# Exploring a minibinder interface with D,D-heptose 1,7-bisphosphate phosphatase

The target is D,D-heptose 1,7-bisphosphate phosphatase from Alteromonadaceae.

Target sequence: MKAKAFFLDRDGVINIDHGYISSPDSFDFVPGVFDACRTIRKNGYEIIVVTNQSGIARGYYDETAFMSLTTWMLGEFEKERVNIKAVKYCPHHSKHGEGKYLLDCSCRKPEPGMLLEAAEQFDISLSESVMVGDKLSDIEAGRRAGISHLYKIGKDEENKENDYVTRDNLHDVVIHFFSHSDK

Starting minibinder: GKFAAALQFFLEMTKRGLTAENAAENAISLAVFPRAKDPNGIRELLVEFQEEVKDALKNNKGYSDQQKADVKELIKQLQKAIDKVEEKIKKAQ

The predicted pose of the binder on its target:
Amino acid sequence: MKAKAFFLDRDGVINIDHGYISSPDSFDFVPGVFDACRTIRKNGYEIIVVTNQSGIARGYYDETAFMSLTTWMLGEFEKERVNIKAVKYCPHHSKHGEGKYLLDCSCRKPEPGMLLEAAEQFDISLSESVMVGDKLSDIEAGRRAGISHLYKIGKDEENKENDYVTRDNLHDVVIHFFSHSDK
Amino acid sequence: GKFAAALQFFLEMTKRGLTAENAAENAISLAVFPRAKDPNGIRELLVEFQEEVKDALKNNKGYSDQQKADVKELIKQLQKAIDKVEEKIKKAQ
């Protein structure tokens, strides 16, 4: 039987989006995120972080800084008894990339590449999985990947597809999903 | 080396309590996939990463016995990833 996952954007979902966050000093976990993640895990879902990191492309910080921050973040989740299966990131930008990061890639959301790669790597059923992000590009990446359960954090925006649910934070997403998932 | 940050990430994650398997899965996810465009590129990076890790283990950079065991597990997980992508390449031909 294939695994199921919550695919979580980082900025705006896990942490407050202060813009181009590259160190623990500026990384503020969203209230309730650890409880939400424990509920996700208790219900048998893997957690995979999928994040566009255009600050790398723009030269604001490098991959080493991103990996150091990720080391710290995963350590904080471990202290909270939350296992994160994997972190996927895209360091590219087709317009604002410097050097090797100037690339029209398949991984930068709204492209579905990080989601498709994770599904193949971990044998995940995308149709039984959930995507949570704070931008329409997160929703579009999930849609293109074939994820059936799409959640947008924050303000409602025009939804021509009428195919995602808006909630205020990850905790509310988790409550809604598991209350309405009748399976 | 090219994968020094990924190896450092792996060792720090095992120090913080992740299993060597999970730390390896994250290290591979972070160091390989963003840098490659296709399965052949992925394979090349996995092999390079594994060779760099083997060199680090051989050179005995002050690793504890536990760190040596963890690094050996990383080499094993890299080999599993190499085998998987080689199978994918073979099936696409």
């Amino acid at each position: 039987m294939k695994a199921k996952a919550f695919f979580l954007d980082r900025d705006g979902v896990i942490n407050i989006d202060h813009g181009y966050i590259s160190s623990p000093d500026s990384f503020d976990f969203v209230p309730g995120v650890f409880d939400a993640c424990r509920t996700i895990r208790k219900n048998g879902y893997e957690i995979i972080v999928v994040t566009n990191q255009s600050g790398i492309a723009r030269g604001y910080y490098d991959e080493t800084a991103f990996m150091s921050l990720t080391t710290w973040m995963l350590g904080e989740f471990e202290k909270e008894r939350v296992n994160i299966k994997a972190v996927k990131y895209c360091p590219h930008h087709s317009k604002h990339g410097e050097g090797k990061y100037l690339l029209d890639c398949s991984c930068r959301k709204p492209e579905p590449g990080m989601l498709l790669e994770a599904a193949e790597q971990f044998d995940i059923s995308l149709s039984e999985s959930v995507m949570v992000g704070d931008k329409l590009s997160d929703i579009e990446a999930g849609r293109r990947a074939g994820i059936s359960h799409l959640y947008k954090i924050g303000k409602d925006e025009e939804n021509k597809e009428n195919d995602y649910v808006t909630r205020d934070n990850l905790h509310d997403v988790v409550i809604h999903f598991f209350s309405h998932s009748d399976k | 080396g090219k994968f020094a940050a990924a190896l450092q990430f792996f060792l720090e994650m095992t120090k913080r309590g992740l299993t060597a398997e999970n730390a390896a899965e994250n290290a591979i996810s972070l160091a390989v996939f963003p840098r490659a465009k296709d399965p052949n590129g992925i394979r090349e990076l996995l092999v390079e990463f594994q060779e760099e890790v083997k060199d680090a283990l051989k050179n005995n950079k002050g690793y504890s016995d536990q760190q040596k065991a963890d690094v050996k597990e990383l080499i094993k997980q890299l080999q599993k990833a190499i085998d998987k992508v080689e199978e994918k390449i073979k099936k696409a031909q």

All structures and changes in binding described here are computed predictions, and none has been checked by experiment.

## Step 1: Phe33→His

Phe33→His makes a much poorer predicted binder than the starting design. Phe33, on the binder's second helix, rests against the target's Glu117 and Gln121. The histidine variant cannot be placed reliably on the target, so its contacts are unknown. A smaller, more polar ring may be less able to cover the carbon-rich stems of those side chains. Phenylalanine stays.

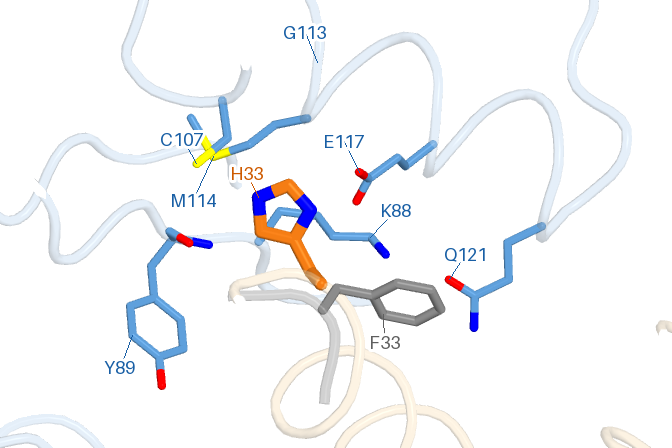
Phe33→His near the target's Glu117 and Gln121, with the old side chain in gray, the new one in orange and target residues in blue. Each close-up shows one of several predicted models, with close polar atoms joined by dashes; the text follows the consensus of the predictions, so the two can differ.

## Step 2: Met13→Trp

With Met13→Trp, computed binding goes down sharply. Met13 extends from the binder's first helix to Thr71 and Leu74 on a target helix. Methionine can bend to fit between helices, whereas tryptophan brings a broad, rigid ring system. No dependable complex emerges, plausibly because that bulk does not fit, and the mutation is dropped.

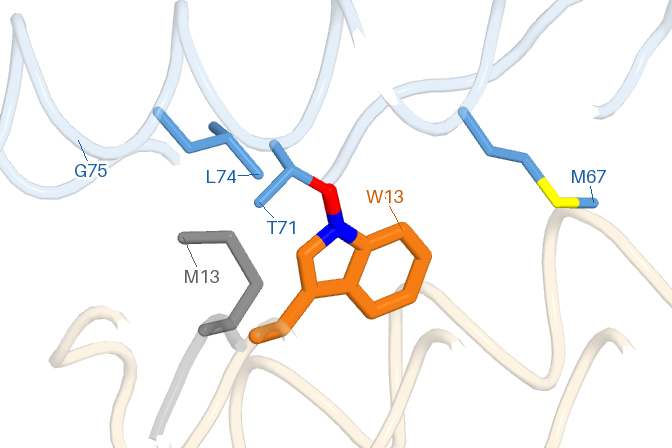
Met13→Trp beside the target's Met67, Thr71, Leu74 and Gly75.

## Step 3: Ala6→Met/Phe9→Asn/Asn22→Ser/Ser29→Leu

The combination Ala6→Met/Phe9→Asn/Asn22→Ser/Ser29→Leu is predicted to be very damaging. On the binder's first helix, Ala6 grazes the target's Met67, while Phe9 lies across the target's Met67, Thr70, Thr71 and Leu74. On the second helix, Asn22 hydrogen-bonds to the target's Asn83 and Lys85 backbone, and Ser29 to the target's Lys88 and Gln121.

The mutations put a polar group on a largely nonpolar patch, shorten one hydrogen-bonding side chain and make another hydrophobic. The resulting binding mode is uncertain, and no single change can be blamed. None is kept.

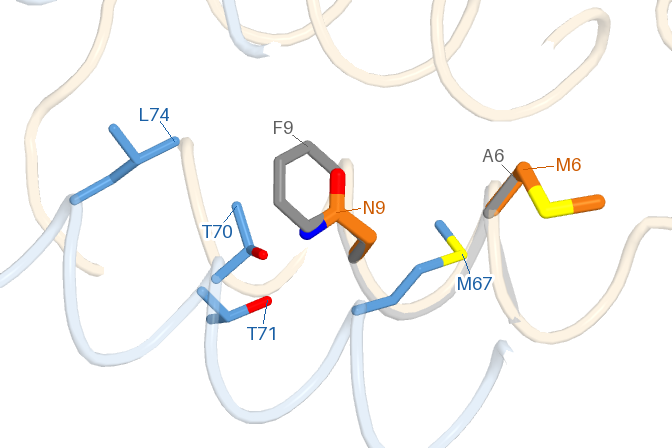
Phe9→Asn and Ala6→Met, overlaid on the earlier design's pose, with the target's Met67, Thr70, Thr71 and Leu74.

## Step 4: Ser29→Tyr

Predicted binding is greatly reduced by Ser29→Tyr. The binder's serine holds its hydroxyl close to the helix, where it bonds with the target's Lys88 and Gln121. Tyrosine also has a hydroxyl, but at the far end of a large ring. Crowding is a likely explanation, although the modelled complex is too uncertain to show it. Serine is retained.

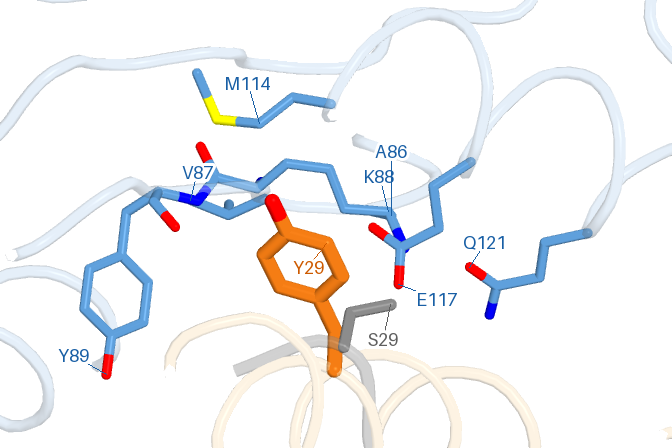
Ser29→Tyr, superimposed on the earlier design's pose, near the target's Ala86, Lys88 and Gln121.

## Step 5: Asn26→Trp

Asn26→Trp gives a far poorer predicted binder. Asn26, on the binder's second helix, sits against the target's Leu74 and Ala86 and hydrogen-bonds to the backbone of its Lys85 and Val87. A compact amide suits exposed backbone because it can both donate and accept hydrogen bonds. Tryptophan probably matches neither that pattern nor the available space. The variant has no convincing placement and is set aside.

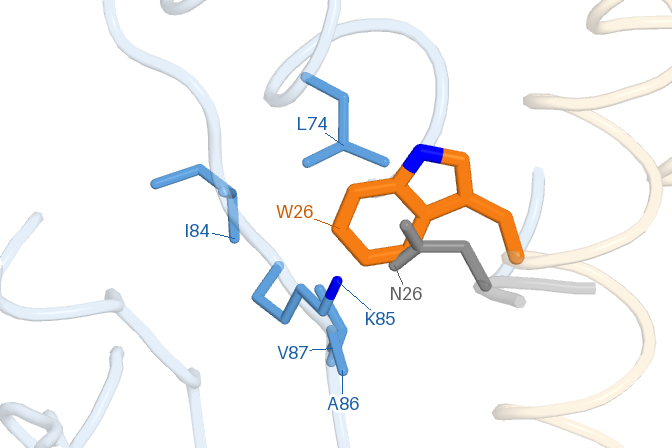
Asn26→Trp with the target's Leu74 and the stretch from Ile84 to Val87.

## Step 6: Met13→Arg

Computed binding goes down with Met13→Arg, though less steeply than with tryptophan. Arginine keeps methionine's contact with the target's Leu74, gives up Thr71 and forms a salt bridge with Glu78.

Other interactions disappear: binder Phe9 leaves target Thr70, binder Leu18 leaves target Glu78, and binder Asn22 loses its hydrogen bond to target Asn83. The new charge pair apparently does not make up for this disturbance. The starting sequence remains the best design so far.

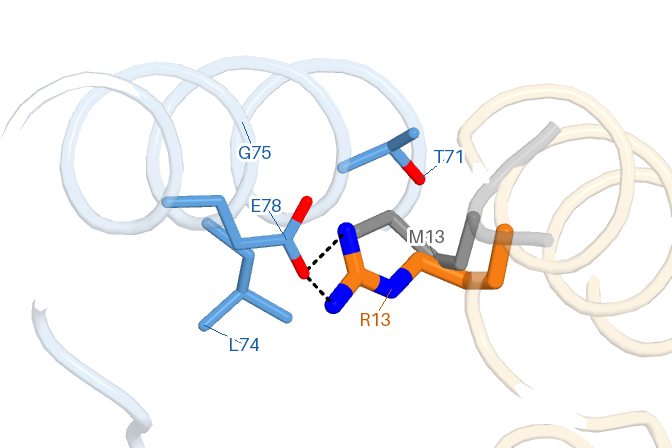
Met13→Arg alongside the target's Thr71, Leu74, Gly75 and Glu78.

## Step 7: Ala5→Trp/Phe33→Leu/Pro34→Ser/Lys88→His

Together, Ala5→Trp/Phe33→Leu/Pro34→Ser/Lys88→His strongly reduce predicted binding. Beforehand, binder Ala5 only skims the target's Thr64 and Met67, and binder Phe33 covers the target's Glu117 and Gln121. Binder Pro34 nestles against the target's Tyr89 and Pro91, while Lys88, on the binder's fourth helix, forms a salt bridge with target Glu120.

Added bulk, lost ring packing and lost charge could each contribute, but there is no trustworthy structure of the variant complex to help separate them. The set is discarded.

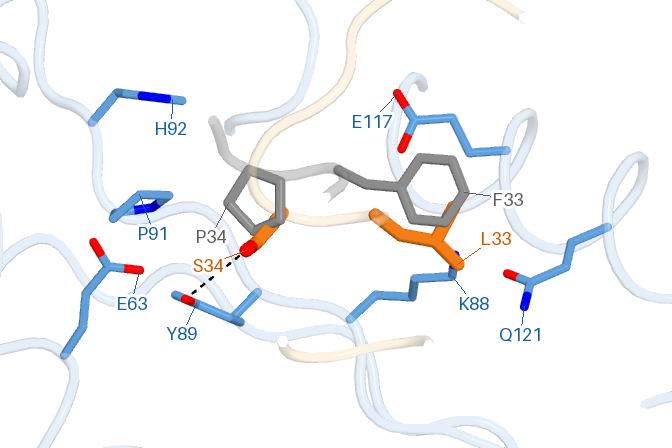
Pro34→Ser and Phe33→Leu near the target's Tyr89, Pro91, His92, Glu117 and Gln121.

## Step 8: Ala5→His

Predicted binding is greatly improved by Ala5→His. The local contacts do not explain why: alanine lightly brushes the target's Thr64 and Met67, and histidine only brushes Thr64.

Further along the first helix, binder Arg16 gains contact with the target's Trp72 and Gly75. Binder Phe9 picks up the target's Ser68 while leaving Thr70, Thr71 and Leu74. This suggests that the helix settles differently against the target. The variant becomes the best design so far.

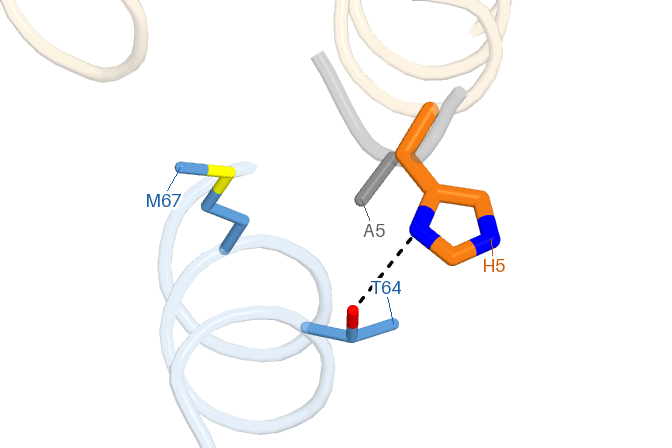
Ala5→His opposite the target's Thr64 and Met67.

## Step 9: Phe33→Tyr

Adding Phe33→Tyr yields a better predicted binder, and the mutation is carried forward. Tyrosine lies against the target's Glu117 and Gln121 just as phenylalanine does, while binder Ser29 loses its packing against target Lys88.

No new hydrogen bond accounts for the gain. One reading is that tyrosine preserves the six-membered ring that histidine lacks, while its hydroxyl suits the polar surroundings.

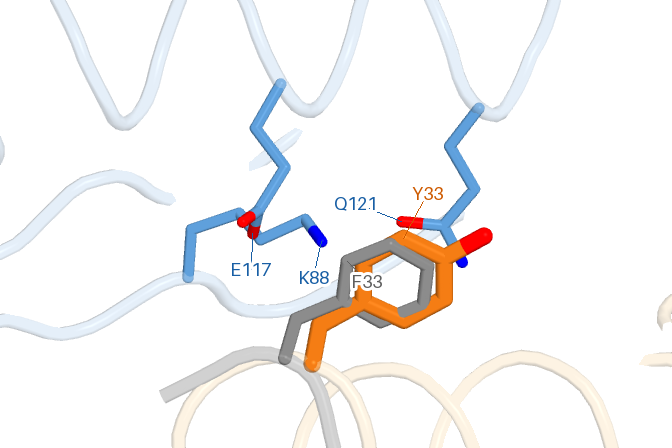
Phe33→Tyr with the target's Lys88, Glu117 and Gln121.

## Step 10: His5→Ala/Phe9→Ala/Ser29→Thr/Lys88→Gln

His5→Ala/Phe9→Ala/Ser29→Thr/Lys88→Gln is predicted to be advantageous, and all four mutations enter the best design so far. Binder Thr29 keeps serine's hydrogen bond to target Gln121 and adds packing against the target's Ala86 and Lys88. Its extra methyl group may fill a space too small for tyrosine.

On the first helix, Ala9 still touches target Met67 but no longer reaches Ser68, and the binder's Ala6 and Leu30 also close in on Met67. Binder His5, modelled in this comparison with a hydrogen bond to target Thr64, reverts to an alanine with only glancing contact. Binder Gln88 stays against target Glu120 without lysine's salt bridge or backbone hydrogen bond, and binder Lys84 trades a hydrogen bond to the backbone of target Gln121 for packing against that residue.

The gain belongs to the whole set. In this combination, the binder can evidently do without His5, Phe9 and Lys88.

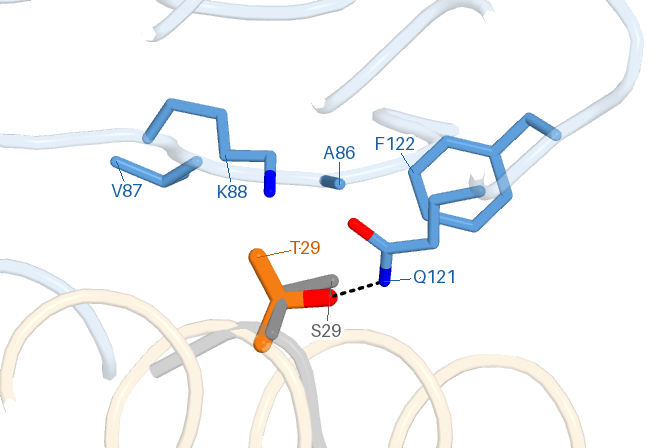
Ser29→Thr among the target's Ala86, Val87, Lys88, Gln121 and Phe122.

## Step 11: Arg16→Val/Gly17→His/Tyr33→Asp/Gln88→His

Computed binding falls a long way with Arg16→Val/Gly17→His/Tyr33→Asp/Gln88→His. Binder Arg16 stretches over the target's Thr71, Trp72 and Gly75, a reach valine is unlikely to match. Binder Gly17 sits in a loop near target Glu78, where its flexibility may matter, and binder Gln88 leans on target Glu120. Aspartate at binder position 33 would replace a ring with a negative charge near target Glu117.

These are only possible causes, since the variant's position on the target is unresolved. None of the mutations is kept.

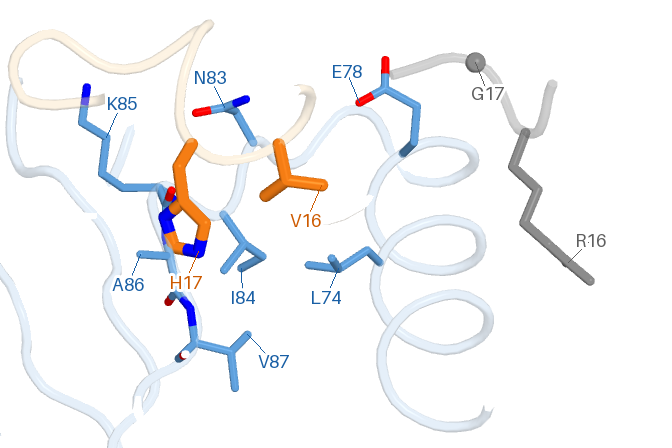
Arg16→Val and Gly17→His, placed on the earlier design's pose, with the target's Leu74, Glu78 and Asn83.

## Step 12: Lys84→Tyr

Lys84→Tyr leaves predicted binding essentially unchanged. On the binder's fourth helix, tyrosine maintains lysine's contact with target Gln121 and adds a hydrogen bond to the backbone of target Glu120. Elsewhere, binder Glu25 gains contact with target Phe122, but binder Asn22 loses a hydrogen bond to the backbone of target Ile84. The gains and the loss may cancel out. Lysine stays.

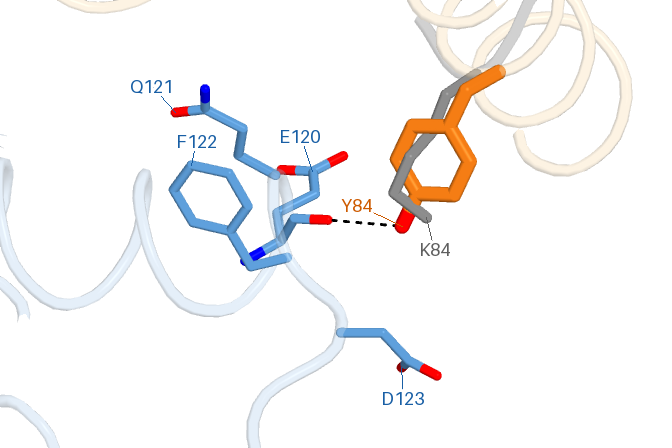
Lys84→Tyr next to the target's Glu120, Gln121, Phe122 and Asp123.

## Step 13: Gln88→Glu

Gln88→Glu is predicted to be tolerated, performing about as well as the best design so far. Both side chains rest against the target's Glu120, but glutamate brings a like charge close to it. Water may screen the repulsion, or the flexible side chains may adjust. With no clear gain, glutamine is retained.

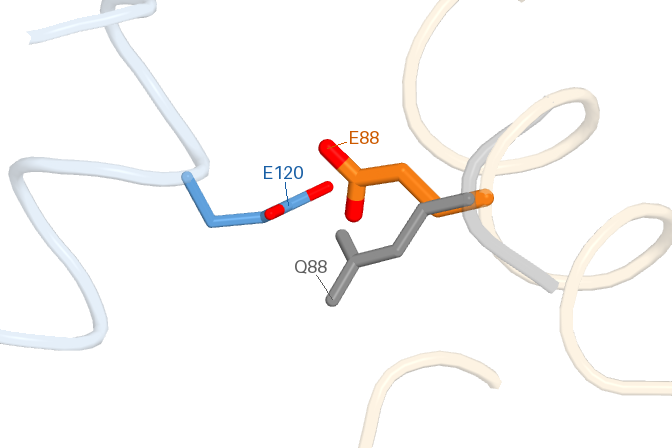
Gln88→Glu beside the target's Glu120.

## Step 14: Ala6→Leu/Ala9→Thr/Asn22→Asp/Lys84→Arg

Ala6→Leu/Ala9→Thr/Asn22→Asp/Lys84→Arg produces a much poorer predicted binder and is not carried forward. Both binder alanines sit against target Met67, so larger side chains could crowd it. Binder Asn22 hydrogen-bonds to the target's Asn83 and Ile84 backbone, and aspartate lacks its amide donor. Binder Lys84, against target Gln121, undergoes a change that preserves its charge. Without a reliable bound arrangement, the cause remains open.

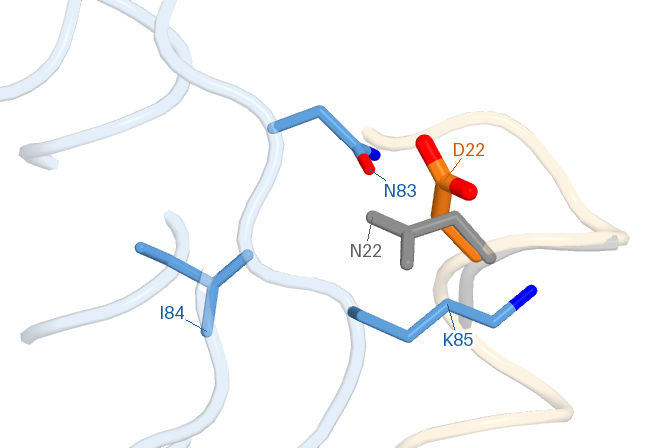
Asn22→Asp, overlaid on the earlier design's pose, with the target's Asn83, Ile84 and Lys85.

## Step 15: Lys84→Arg

With Lys84→Arg alone, predicted binding is about the same. Arginine keeps the contact with target Gln121 and adds a hydrogen bond to its backbone. As with tyrosine here, the extra bond brings no clear benefit, and lysine stays. This suggests that the loss in step 14 involves one or more of the other mutations.

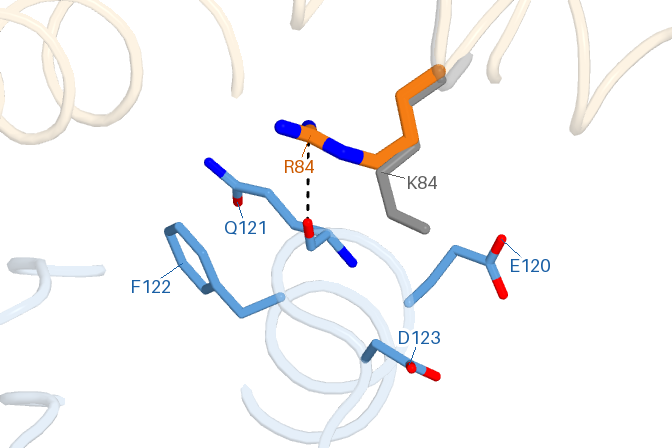
Lys84→Arg near the target's Glu120, Gln121, Phe122 and Asp123.

## The final design

The best design overall comes from step 10. It carries Phe9→Ala/Ser29→Thr/Phe33→Tyr/Lys88→Gln relative to the start and is a far better predicted binder, with a confidently modelled interface.

Final sequence: GKFAAALQAFLEMTKRGLTAENAAENAITLAVYPRAKDPNGIRELLVEFQEEVKDALKNNKGYSDQQKADVKELIKQLQKAIDKVEEQIKKAQ

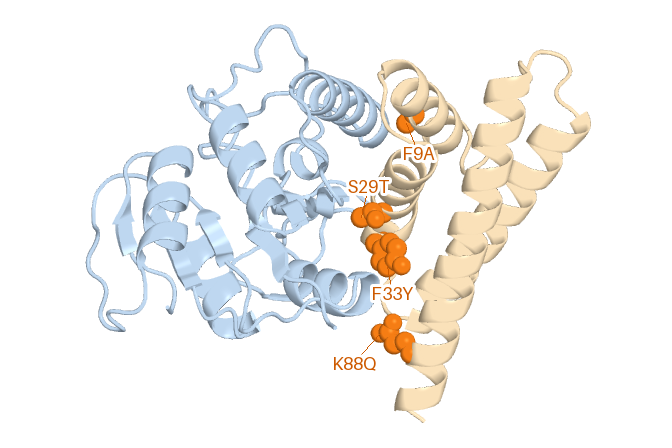
The whole final complex, with the target in pale blue, the binder in pale orange and side chains that differ from the start as orange spheres.

## What this target wants from a binder

Along the target helix running through Met67, Thr71 and Leu74, the predictions favor a close fit from the binder's first helix. Flexible, nonpolar Met13 is preferred to either tryptophan or arginine. Alanines at binder positions 6 and 9 suffice against target Met67, and the binder's long Arg16 reaches target Trp72 and Gly75, although these three positions are only tested in combinations.

Against the target's strand and neighboring loop, the favored design uses compact hydrogen-bonding side chains: the binder's Asn22, Asn26 and Thr29. Binder Glu25 pairs with target Lys85, while binder Leu30 and Pro34 supply nonpolar packing around target Tyr89. At binder position 33, the predictions favor a six-membered aromatic ring over the target's Glu117 and Gln121, with tyrosine ahead of phenylalanine.

The binder's fourth helix appears more forgiving. Position 84 accepts lysine, arginine or tyrosine, and position 88 accepts glutamine or glutamate, with little change in computed binding. The clearest things to avoid, according to the predictions, are bulky aromatics at binder positions 13, 26 and 29, arginine at 13 and histidine at 33.